Q: The target is a MerR family transcriptional regulator, and the binder is a 77-residue minibinder.
Target sequence: MSHQGAHDADQPLRGYRGLAKGVTRRAPSDTSLSLDKPIYTISVASEILQTHPRTLMMYEHLGLVVPKRTSTNRRRFSQRDIRKLQAIQTLTRQHGVNLNGARYVLRLLRILVDNGLSAPPELRDLDVKELDV
Starting binder sequence: MSREREMDEVLRKLMRYAEKFLEEGGPGVNELIARVLRSVVEQIADMLKTGDDPEALEKARKLVEEIMRELKRLLRR

Predicted starting complex, target first:
């Protein structure tokens, strides 16, 4: 039994259920705040990353990510945290480096990108611009 | 010391640290890491050769210092 919004408008695509109040578009959100907002529980982060929660705890213990903690000491990962861990997974799973090797590669790639230089071809799919490496 | 000789010295230092990293990395260094590091060194060398103006040279020198600092940190020396 979930709440639904109430709304209307004049050309929406509408049903009358969840009727919006007639605004078809909002102002753009600030993407930078969205990346650092600590919103994902360890369960959700584990599902997104297709890994076990214990693996995420190990990554935190090793300092690969530092998720925020709630007042009840529960982990919350940001989108930036998720992207960093996805990049680490690509390096470990697809390129056979260990976790220390993934650290080395991410730092070197970040230095290249920050200075307007090119990543090697096999790593151009990794987006390191927004990562905290 | 001329700028050319100063730049050659900086490049030699970078290459020496990169070689040390590849030798001392042991089991943690694989072909991907070596290829990435060589790509970094090559692109910095090209930047130094094609950037004869003083601002490009200073940028390249700061970049080499940053990379050497990171390699030293990763080698724990």
């Amino acid at each position: 039994m979930s709440h639904q919004g109430a709304h209307d408008a004049d050309q929406p695509l509408r049903g009358y259920r969840g009727l919006a109040k007639g605004v078809t578009r909002r102002a753009p959100s600030d993407t930078s705040l969205s990346l650092d907002k600590p919103i994902y529980t360890i369960s959700v982060a584990s599902e997104i990353l297709q890994t076990h929660p214990r693996t995420l705890m190990m990554y935190e213990h090793l300092g690969l990510v530092v998720p925020k903690r709630t007042s009840t000491n529960r982990r919350r990962f940001s989108q930036r945290d998720i992207r960093k861990l996805q990049a680490i997974q690509t390096l470990t799973r697809q390129h056979g480096v260990n976790l220390n090797g993934a650290r080395y590669v991410l730092r070197l790639l970040r230095i290249l990108v920050d200075n307007g230089l090119s990543a090697p071809p096999e790593l151009r799919d990794l987006d390191v611009k927004e990562l905290d490496v | 010391m001329s700028r050319e000789r100063e730049m050659d010295e900086v490049l030699r230092k970078l290459m020496r640290y990169a070689e040390k990293f590849l030798e001392e990395g042991g089991p943690g260094v694989n072909e991907l890491i070596a290829r990435v590091l060589r790509s970094v060194v090559e692109q910095i060398a090209d930047m130094l050769k094609t950037g004869d103006d003083p601002e490009a040279l200073e940028k390249a020198r700061k970049l080499v210092e940053e990379i050497m600092r990171e390699l030293k940190r990763l080698l724990r020396r």
Every structure and outcome discussed here is computed; none comes from a binding experiment. Trial 1 joins two mutations, N30F on helix 2 and L74V on helix 3. In the starting design, binder N30 hydrogen-bonds to the backbone of target H95, and binder L74 rests against target Y104. Would you keep the N30F/L74V variant or drop it?

A: Drop it; predicted binding suffers. F30 finds no lasting contact with the target, while V74 still touches Y104. A likely factor is that phenylalanine's side chain cannot replace asparagine's hydrogen bond, though the two mutations aren't separated.

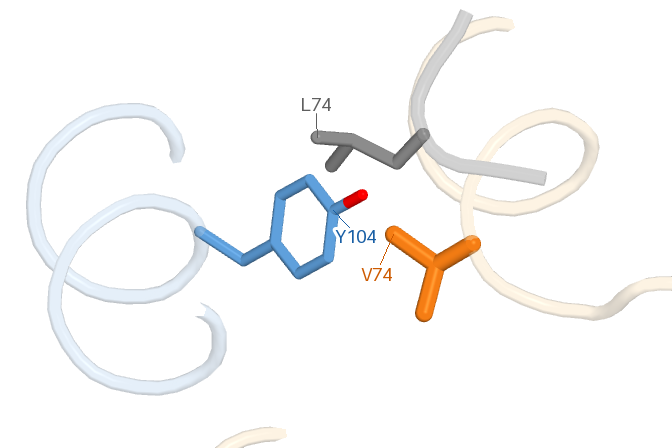
Close-up of L74V beside target Y104, with the old side chain in gray, the new one in orange and the target's residue in blue. Here and below, any dashes link polar atoms that lie close in one sampled model; the text counts only contacts that most of the models share.

Q: Trial 2 returns to the starting design and adds F21Y on helix 1, L32I on helix 2 and K59A on helix 3. Binder F21 packs against target Y104, L32 against H95, V97 and L123, and K59 only grazes N115. Is this variant predicted to bind the target less or more avidly than the best design so far?

A: Much less avidly. The model doesn't settle on a reliable bound arrangement, so there are no new contacts to read. All three replacements are fairly modest, and nothing here shows which one does the damage.

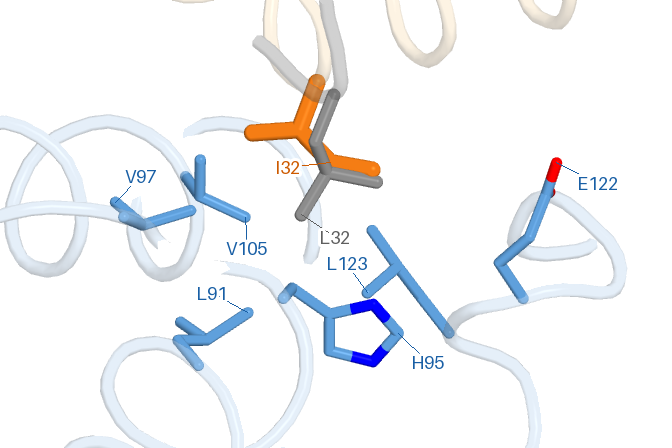
Close-up of L32I, with target residues L91, H95, V97, V105, E122 and L123.

Q: Trial 3 pairs I33M on helix 2 with E70P on helix 3. Binder I33 sits on target V97 and G101, and binder E70 forms a salt bridge with target R107. Is predicted binding diminished in the I33M/E70P variant?

A: Yes, diminished. M33 now touches G101 and V105, so it keeps a hydrophobic foothold. P70 leans on Y104 instead, and the salt bridge is gone. Proline has no charge to offer R107, which probably contributes.

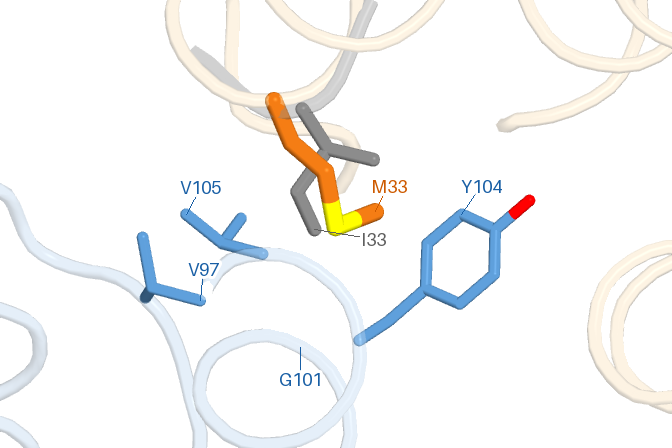
Close-up of I33M, with target residues V97, G101, Y104 and V105.

Q: Trial 4 makes three mutations: V36I on helix 2, and E66Q and R73E on helix 3. Binder V36 packs on target L108, E66 lies against I111, and R73 sits close to R107, positive beside positive. Would you keep this variant or drop it?

A: Keep it; predicted binding improves, and all three mutations carry forward. I36 reaches V105, L108, P120 and L123, Q66 hydrogen-bonds to N115, and E73 makes only slight contact with R107. The larger hydrophobic side chain at 36 and the removal of a like-charge pair both plausibly help, but their shares are unknown.

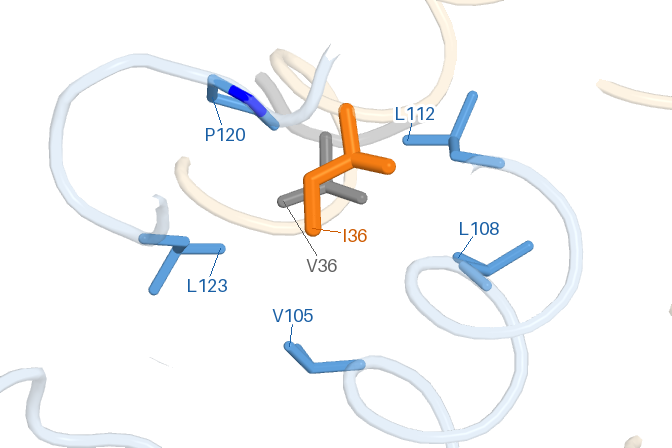
Close-up of V36I, with target residues V105, L108, L112, P120 and L123.

Q: Trial 5 changes two helix 2 residues, N30D and L32R. In the best design so far, binder N30 lightly touches target H95, G96 and V97, while L32 packs on H95, E122 and L123. Would you expect this variant to bind less or more avidly?

A: Much less avidly, according to the prediction. No dependable bound pose emerges, so the new contacts are unknown. Arginine puts a positive charge where leucine met partly hydrophobic surroundings, a plausible problem, but N30D changes charge too.

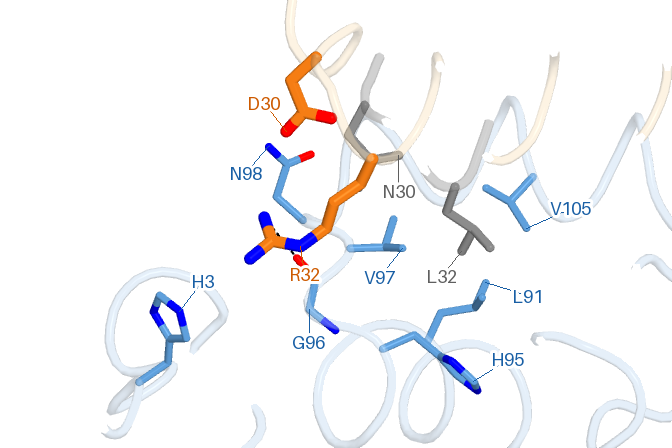
Close-up of L32R and N30D, with target residues H3, L91, H95, G96, V97, N98 and V105.

Q: Trial 6 combines F21Y on helix 1, I33T on helix 2 and E73P on helix 3. Binder F21 packs on target Y104, I33 on Y104 and V105, and E73 just reaches R107. Is predicted binding diminished here?

A: Yes, and heavily. Y21 loses its lasting contact, T33 merely brushes V105, and P73 merely brushes Y104. Threonine is smaller and more polar than isoleucine, so weaker hydrophobic packing at 33 is a likely part of the loss. The other two mutations may matter as much.

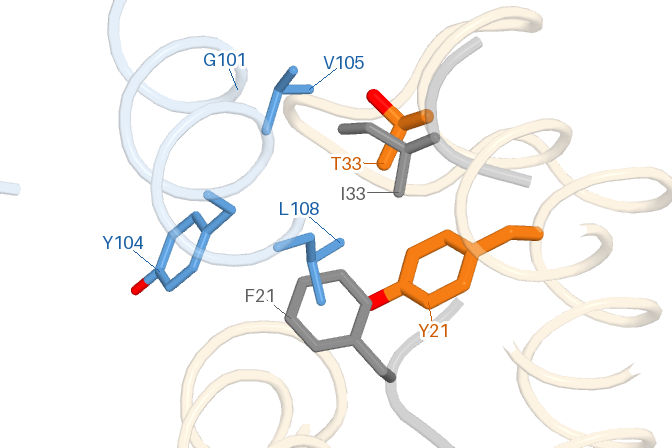
Close-up of I33T and F21Y, with target residues G101, Y104, V105 and L108.

Q: Trial 7 brings G26P, in the loop before helix 2, together with V29T near that helix's start. Binder G26 has no lasting target contact; V29 packs on target Y104. Keep the G26P/V29T variant or drop it?

A: Keep it; predicted binding improves, and both mutations carry forward. T29 now packs on V97 and hydrogen-bonds to the backbone of N98, while P26 still touches nothing lastingly. Threonine's hydroxyl allows a bond that valine's side chain cannot make, a reasonable explanation, though G26P could also contribute. F21 gives up its contact with Y104.

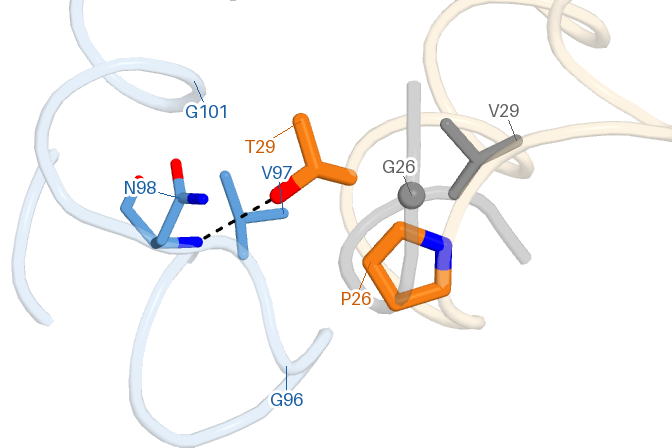
Close-up of V29T and G26P, with the old binder laid onto the new pose and target residues G96, V97, N98 and G101.

Q: Trial 8 swaps two leucines for small polar residues: L32S on helix 2 and L63T on helix 3. Binder L32 packs on target V105, E122 and L123; L63 packs on N115 and L117. Does the model have this variant binding less or more avidly?

A: More avidly, so L32S and L63T carry forward. S32 keeps only light contact with H95, V97, V105 and L123, and T63 holds N115 but not L117. Nearby, binder R35 now packs on P120 and E122, and T29 adds a hydrogen bond to N98 itself. Those gains may offset the lost leucine contacts, but they don't fully explain the improvement.

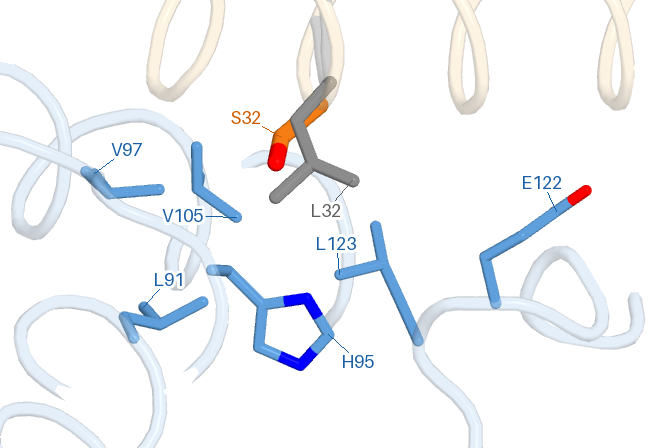
Close-up of L32S, with target residues L91, H95, V97, V105, E122 and L123.

Q: Trial 9 tests I36Y and Q43M, both on helix 2. Binder I36 is buried among target V105, L108, L109, L112, P120 and L123. Binder Q43 packs on L117 and S118 and hydrogen-bonds to the backbone of S118. Is predicted binding diminished?

A: Yes, severely. The model gives no trustworthy pose from which to read new contacts. Tyrosine is bulkier and more polar than isoleucine, and methionine's side chain cannot replace glutamine's hydrogen bond; either could be responsible.

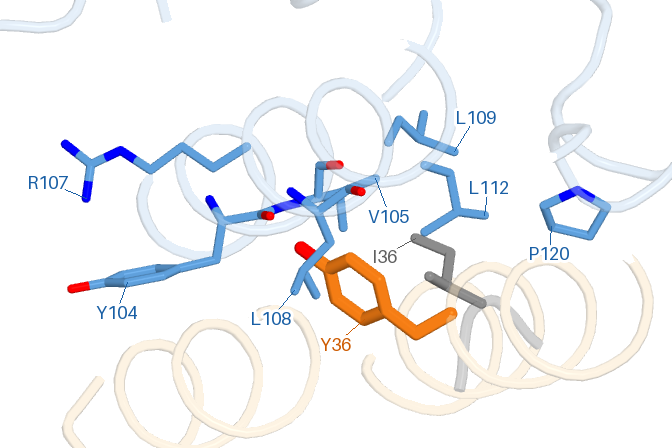
Close-up of I36Y, with the variant laid onto the earlier design's pose and target residues Y104, V105, R107, L108, L109, L112 and P120.

Q: Trial 10 enlarges two helix 3 side chains with T63M and I67F. Binder T63 packs on target N115, and I67 on L108 and I111. Would you keep this variant or drop it?

A: Drop it; predicted binding suffers. M63 adds L117 and F67 adds L112, yet the binder shifts, and I36 loses L112 while K59 loses N115. The added bulk may force that shift, so extra contacts at the mutated positions don't guarantee a better whole.

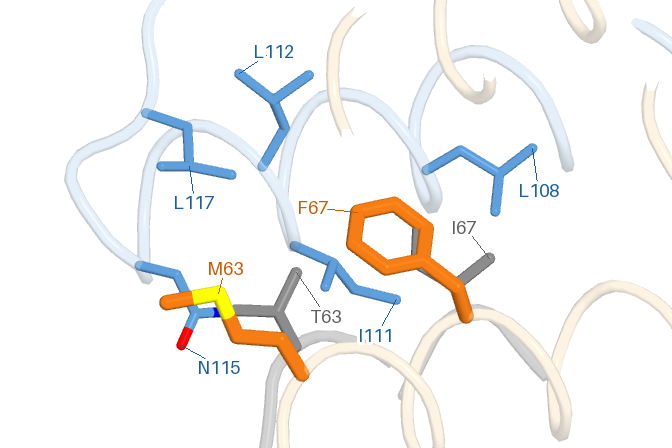
Close-up of I67F and T63M, with target residues L108, I111, L112, N115 and L117.

Q: Trial 11 has T29D on helix 2 and K62S on helix 3. Binder T29 hydrogen-bonds to both the backbone and side chain of target N98 and packs on G101. K62 only skims N115. Is the variant predicted to bind less or more avidly than the best design so far?

A: Much less avidly. D29 merely grazes G96 and N98, and S62 has no lasting contact. Losing threonine's hydrogen bonds is the likeliest visible cause, though K62S also removes a positive charge.

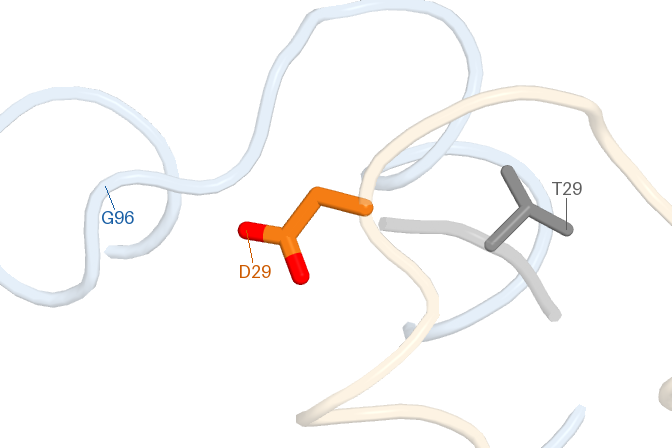
Close-up of T29D, with the old binder laid onto the new pose and target residue G96.

Q: Trial 12 changes I67M and E73I on helix 3, plus R77L in the final loop. Binder I67 packs on target L108 and I111, E73 on Y104, and R77 lies near R103, another positive charge. Is predicted binding diminished in this variant?

A: No, it is essentially undiminished, but there is no gain to carry forward. M67 keeps both contacts and adds L112; I73 barely reaches Y104, and L77 has no lasting contact. Methionine, like isoleucine, is hydrophobic, which probably makes it acceptable at 67.

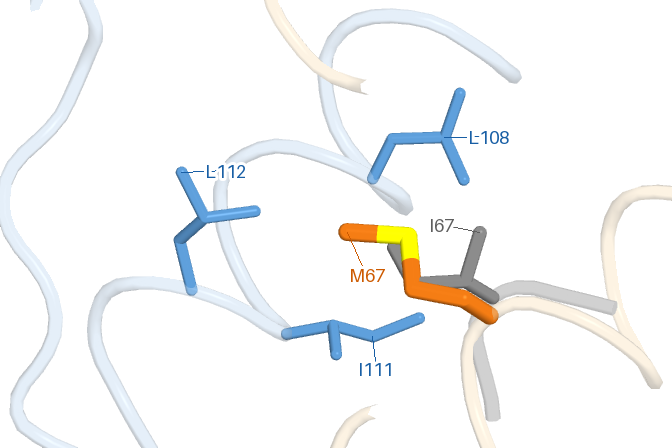
Close-up of I67M, with target residues L108, I111 and L112.

Q: Trial 13 joins G28A, near the start of helix 2, with E70R and E73S on helix 3. Binder G28 lightly touches target H95, G96 and V97. E70 packs on R107 and L108 and forms a salt bridge with R107, while E73 packs on Y104. Would you keep it or drop it?

A: Drop it; predicted binding suffers badly. No reliable pose remains to show the new contacts. E70R would place a positive charge where a negative one paired with R107, so repulsion is a strong suspect, but not an isolated cause.

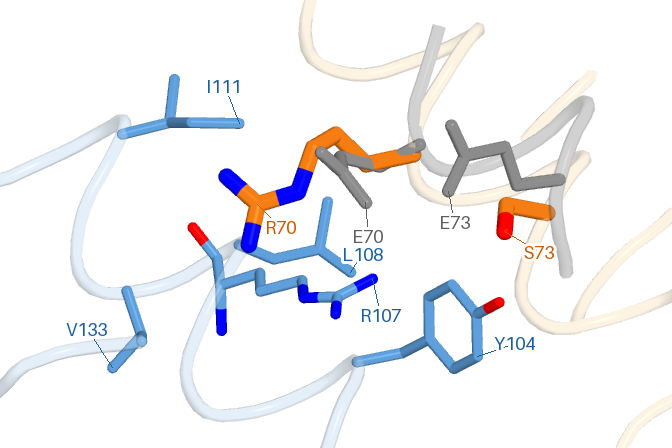
Close-up of E70R and E73S, with the variant laid onto the earlier design's pose and target residues Y104, R107, L108, I111 and V133.

Q: Trial 14 makes R35N and Q43F on helix 2 and E73P on helix 3. Binder R35 packs on target P120 and E122, with a salt bridge to E122. Q43 packs on L117 and S118 and hydrogen-bonds to the backbone of S118; E73 packs on Y104. Does the prediction say less or more avid binding?

A: Much less avid. Again, the model offers no dependable pose. Phenylalanine's side chain cannot make Q43's hydrogen bond, which may contribute, but three altered contact points prevent a firm assignment.

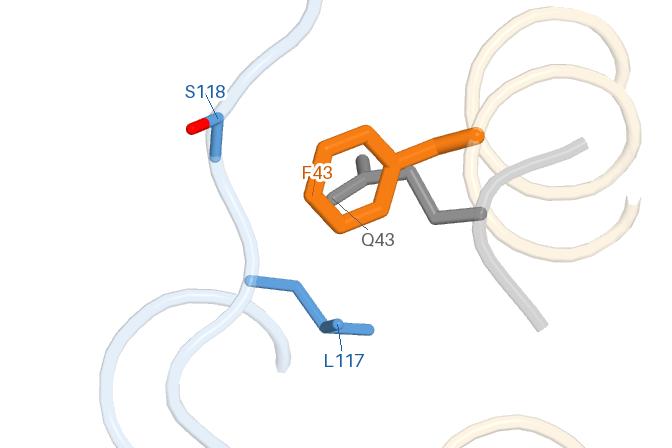
Close-up of Q43F, with target residues L117 and S118.

Q: Trial 15 contains K59Q, I67V and L74G, all on helix 3. Binder K59 packs on target N115, I67 on L108 and I111, and L74 on Y104. Is predicted binding diminished?

A: Yes, greatly. Q59 still packs on N115 and adds a hydrogen bond to its backbone, and V67 keeps both contacts. G74, however, hardly meets Y104, and T29 loses its hydrogen bonds to N98. Removing leucine's hydrophobic side chain at 74 is a plausible contributor, not a proven sole cause.

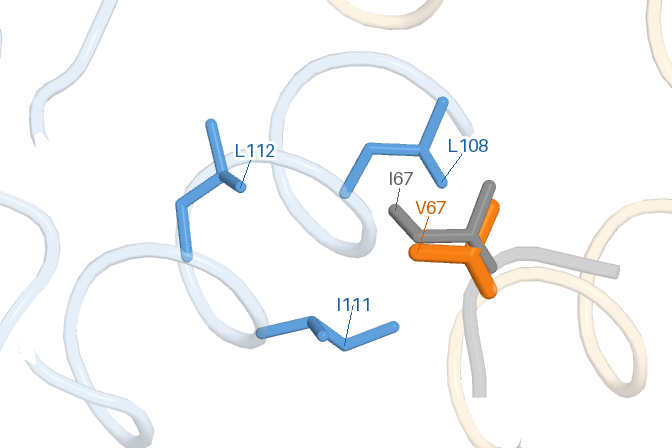
Close-up of I67V, with target residues L108, I111 and L112.

Q: Trial 16 changes three helix 2 residues: R35K, I36W and S39V. Binder R35 packs on target P120 and E122 and pairs with E122's charge. I36 fills the cluster of V105, L108, L109, L112, P120 and L123, and S39 packs on P120. Keep this variant or drop it?

A: Drop it; predicted binding suffers severely, with no trustworthy pose to inspect. Tryptophan is much larger than isoleucine, so crowding at 36 is a reasonable suspicion. Lysine keeps the positive charge at 35, but the trial cannot clear either neighbor of blame.

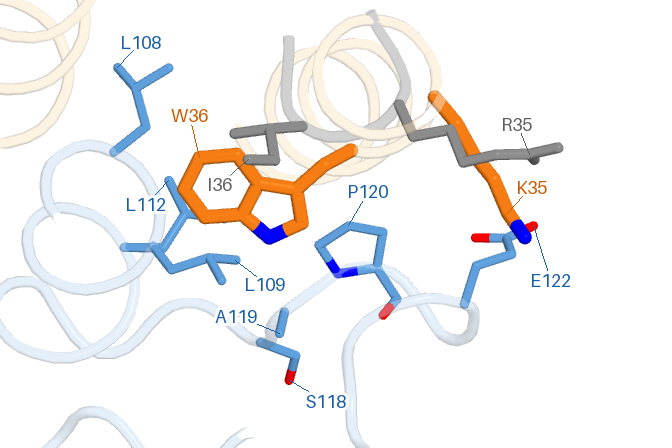
Close-up of I36W and R35K, with the variant laid onto the earlier design's pose and target residues L108, L109, L112, S118, A119, P120 and E122.

Q: Trial 17 pairs S39A on helix 2 with K62E on helix 3. Binder S39 packs on target P120, and K62 only skims N115. Is this variant predicted to bind less or more avidly than the best design so far?

A: About equally avidly, so the best design so far stays unchanged. A39 still packs on P120, and E62 has no lasting contact. T63 gains a hydrogen bond to N115 as Q66 loses one. Alanine's small side chain apparently suffices beside P120.

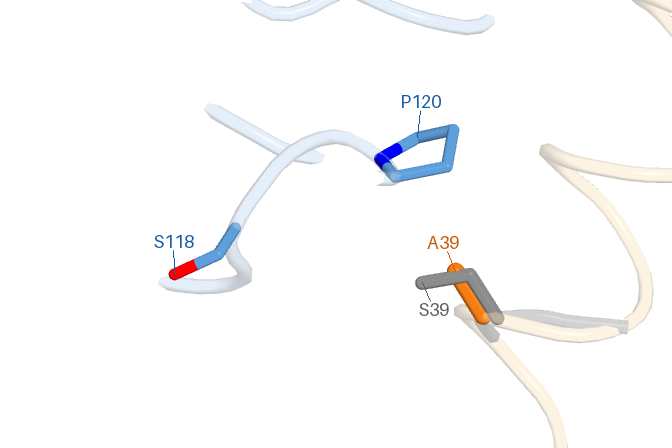
Close-up of S39A, with target residues S118 and P120.

Q: Trial 18 makes R35Q on helix 2 and K59Q on helix 3. Binder R35 packs on target P120 and E122 and has the salt bridge to E122; K59 packs on N115. Is predicted binding diminished in the R35Q/K59Q variant?

A: No, it is about the same, and neither mutation is carried forward. Q35 keeps both packing contacts without the salt bridge, while Q59 hydrogen-bonds to N115's backbone. Retained packing may compensate for the lost charge pair.

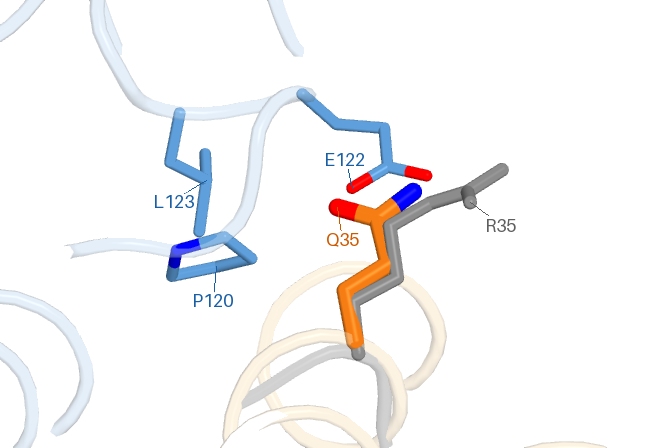
Close-up of R35Q, with target residues P120, E122 and L123.

Q: Trial 19 combines G28D on helix 2 with E73G on helix 3. Binder G28 lightly touches target H95, G96 and V97, and E73 packs on Y104. Would you keep it or drop it?

A: Drop it; predicted binding suffers badly. D28 packs on G96, and T29 gains contact with V97, but G73 scarcely touches Y104. These contacts don't explain so large a loss.

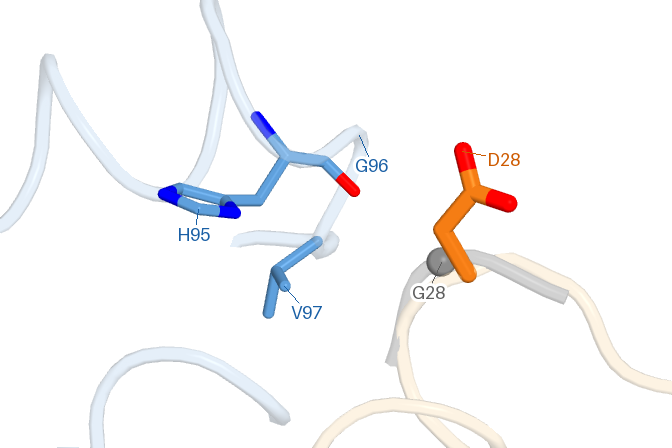
Close-up of G28D, with target residues H95, G96 and V97.

Q: Which design is the overall best, and what has changed from the start?

A: It is the design from trial 8, carrying G26P, V29T, L32S, V36I, L63T, E66Q and R73E. It is predicted to bind far better than the starting design.
Final binder sequence: MSREREMDEVLRKLMRYAEKFLEEGPPGTNESIARILRSVVEQIADMLKTGDDPEALEKARKTVEQIMRELKELLRR

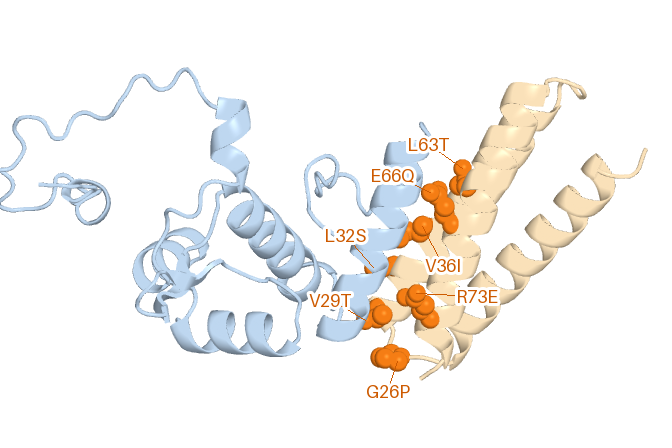
The whole final complex, with the target in pale blue, the binder in pale orange and the side chains that differ from the start as orange spheres.

Q: What does this target want from a binder?

A: The predictions favor a hydrophobic center on helix 2. Position 36 suits isoleucine among V105, L108, L109, L112, P120 and L123; variants with tyrosine or tryptophan there fare much worse, though always alongside other mutations. I33 and V40 extend this surface, and changes at 33 accompany losses. On helix 3, position 67 accepts isoleucine or methionine against L108 and I111, while L74 offers a hydrophobic contact for Y104.

Around that center, polar groups need suitable partners. T29 serves N98, Q43 serves the backbone of S118, and Q66 serves N115. E70 suits positively charged R107; avoid reversing its charge. At 35, a side chain that packs on P120 and E122 seems more important than the salt bridge, since glutamine is tolerated alongside K59Q. Small residues work at 39 and, in the best design, at 32 and 63.

Be wary of adding bulk merely to gain contacts, and of altering G28, whose variants both fare much worse in combination. Position 73 remains unclear: glutamate is in the best design and isoleucine is tolerated in one combination, while proline, serine and glycine appear only in variants that fare much worse. Because every trial combines mutations, these are preferences to test singly, not settled rules.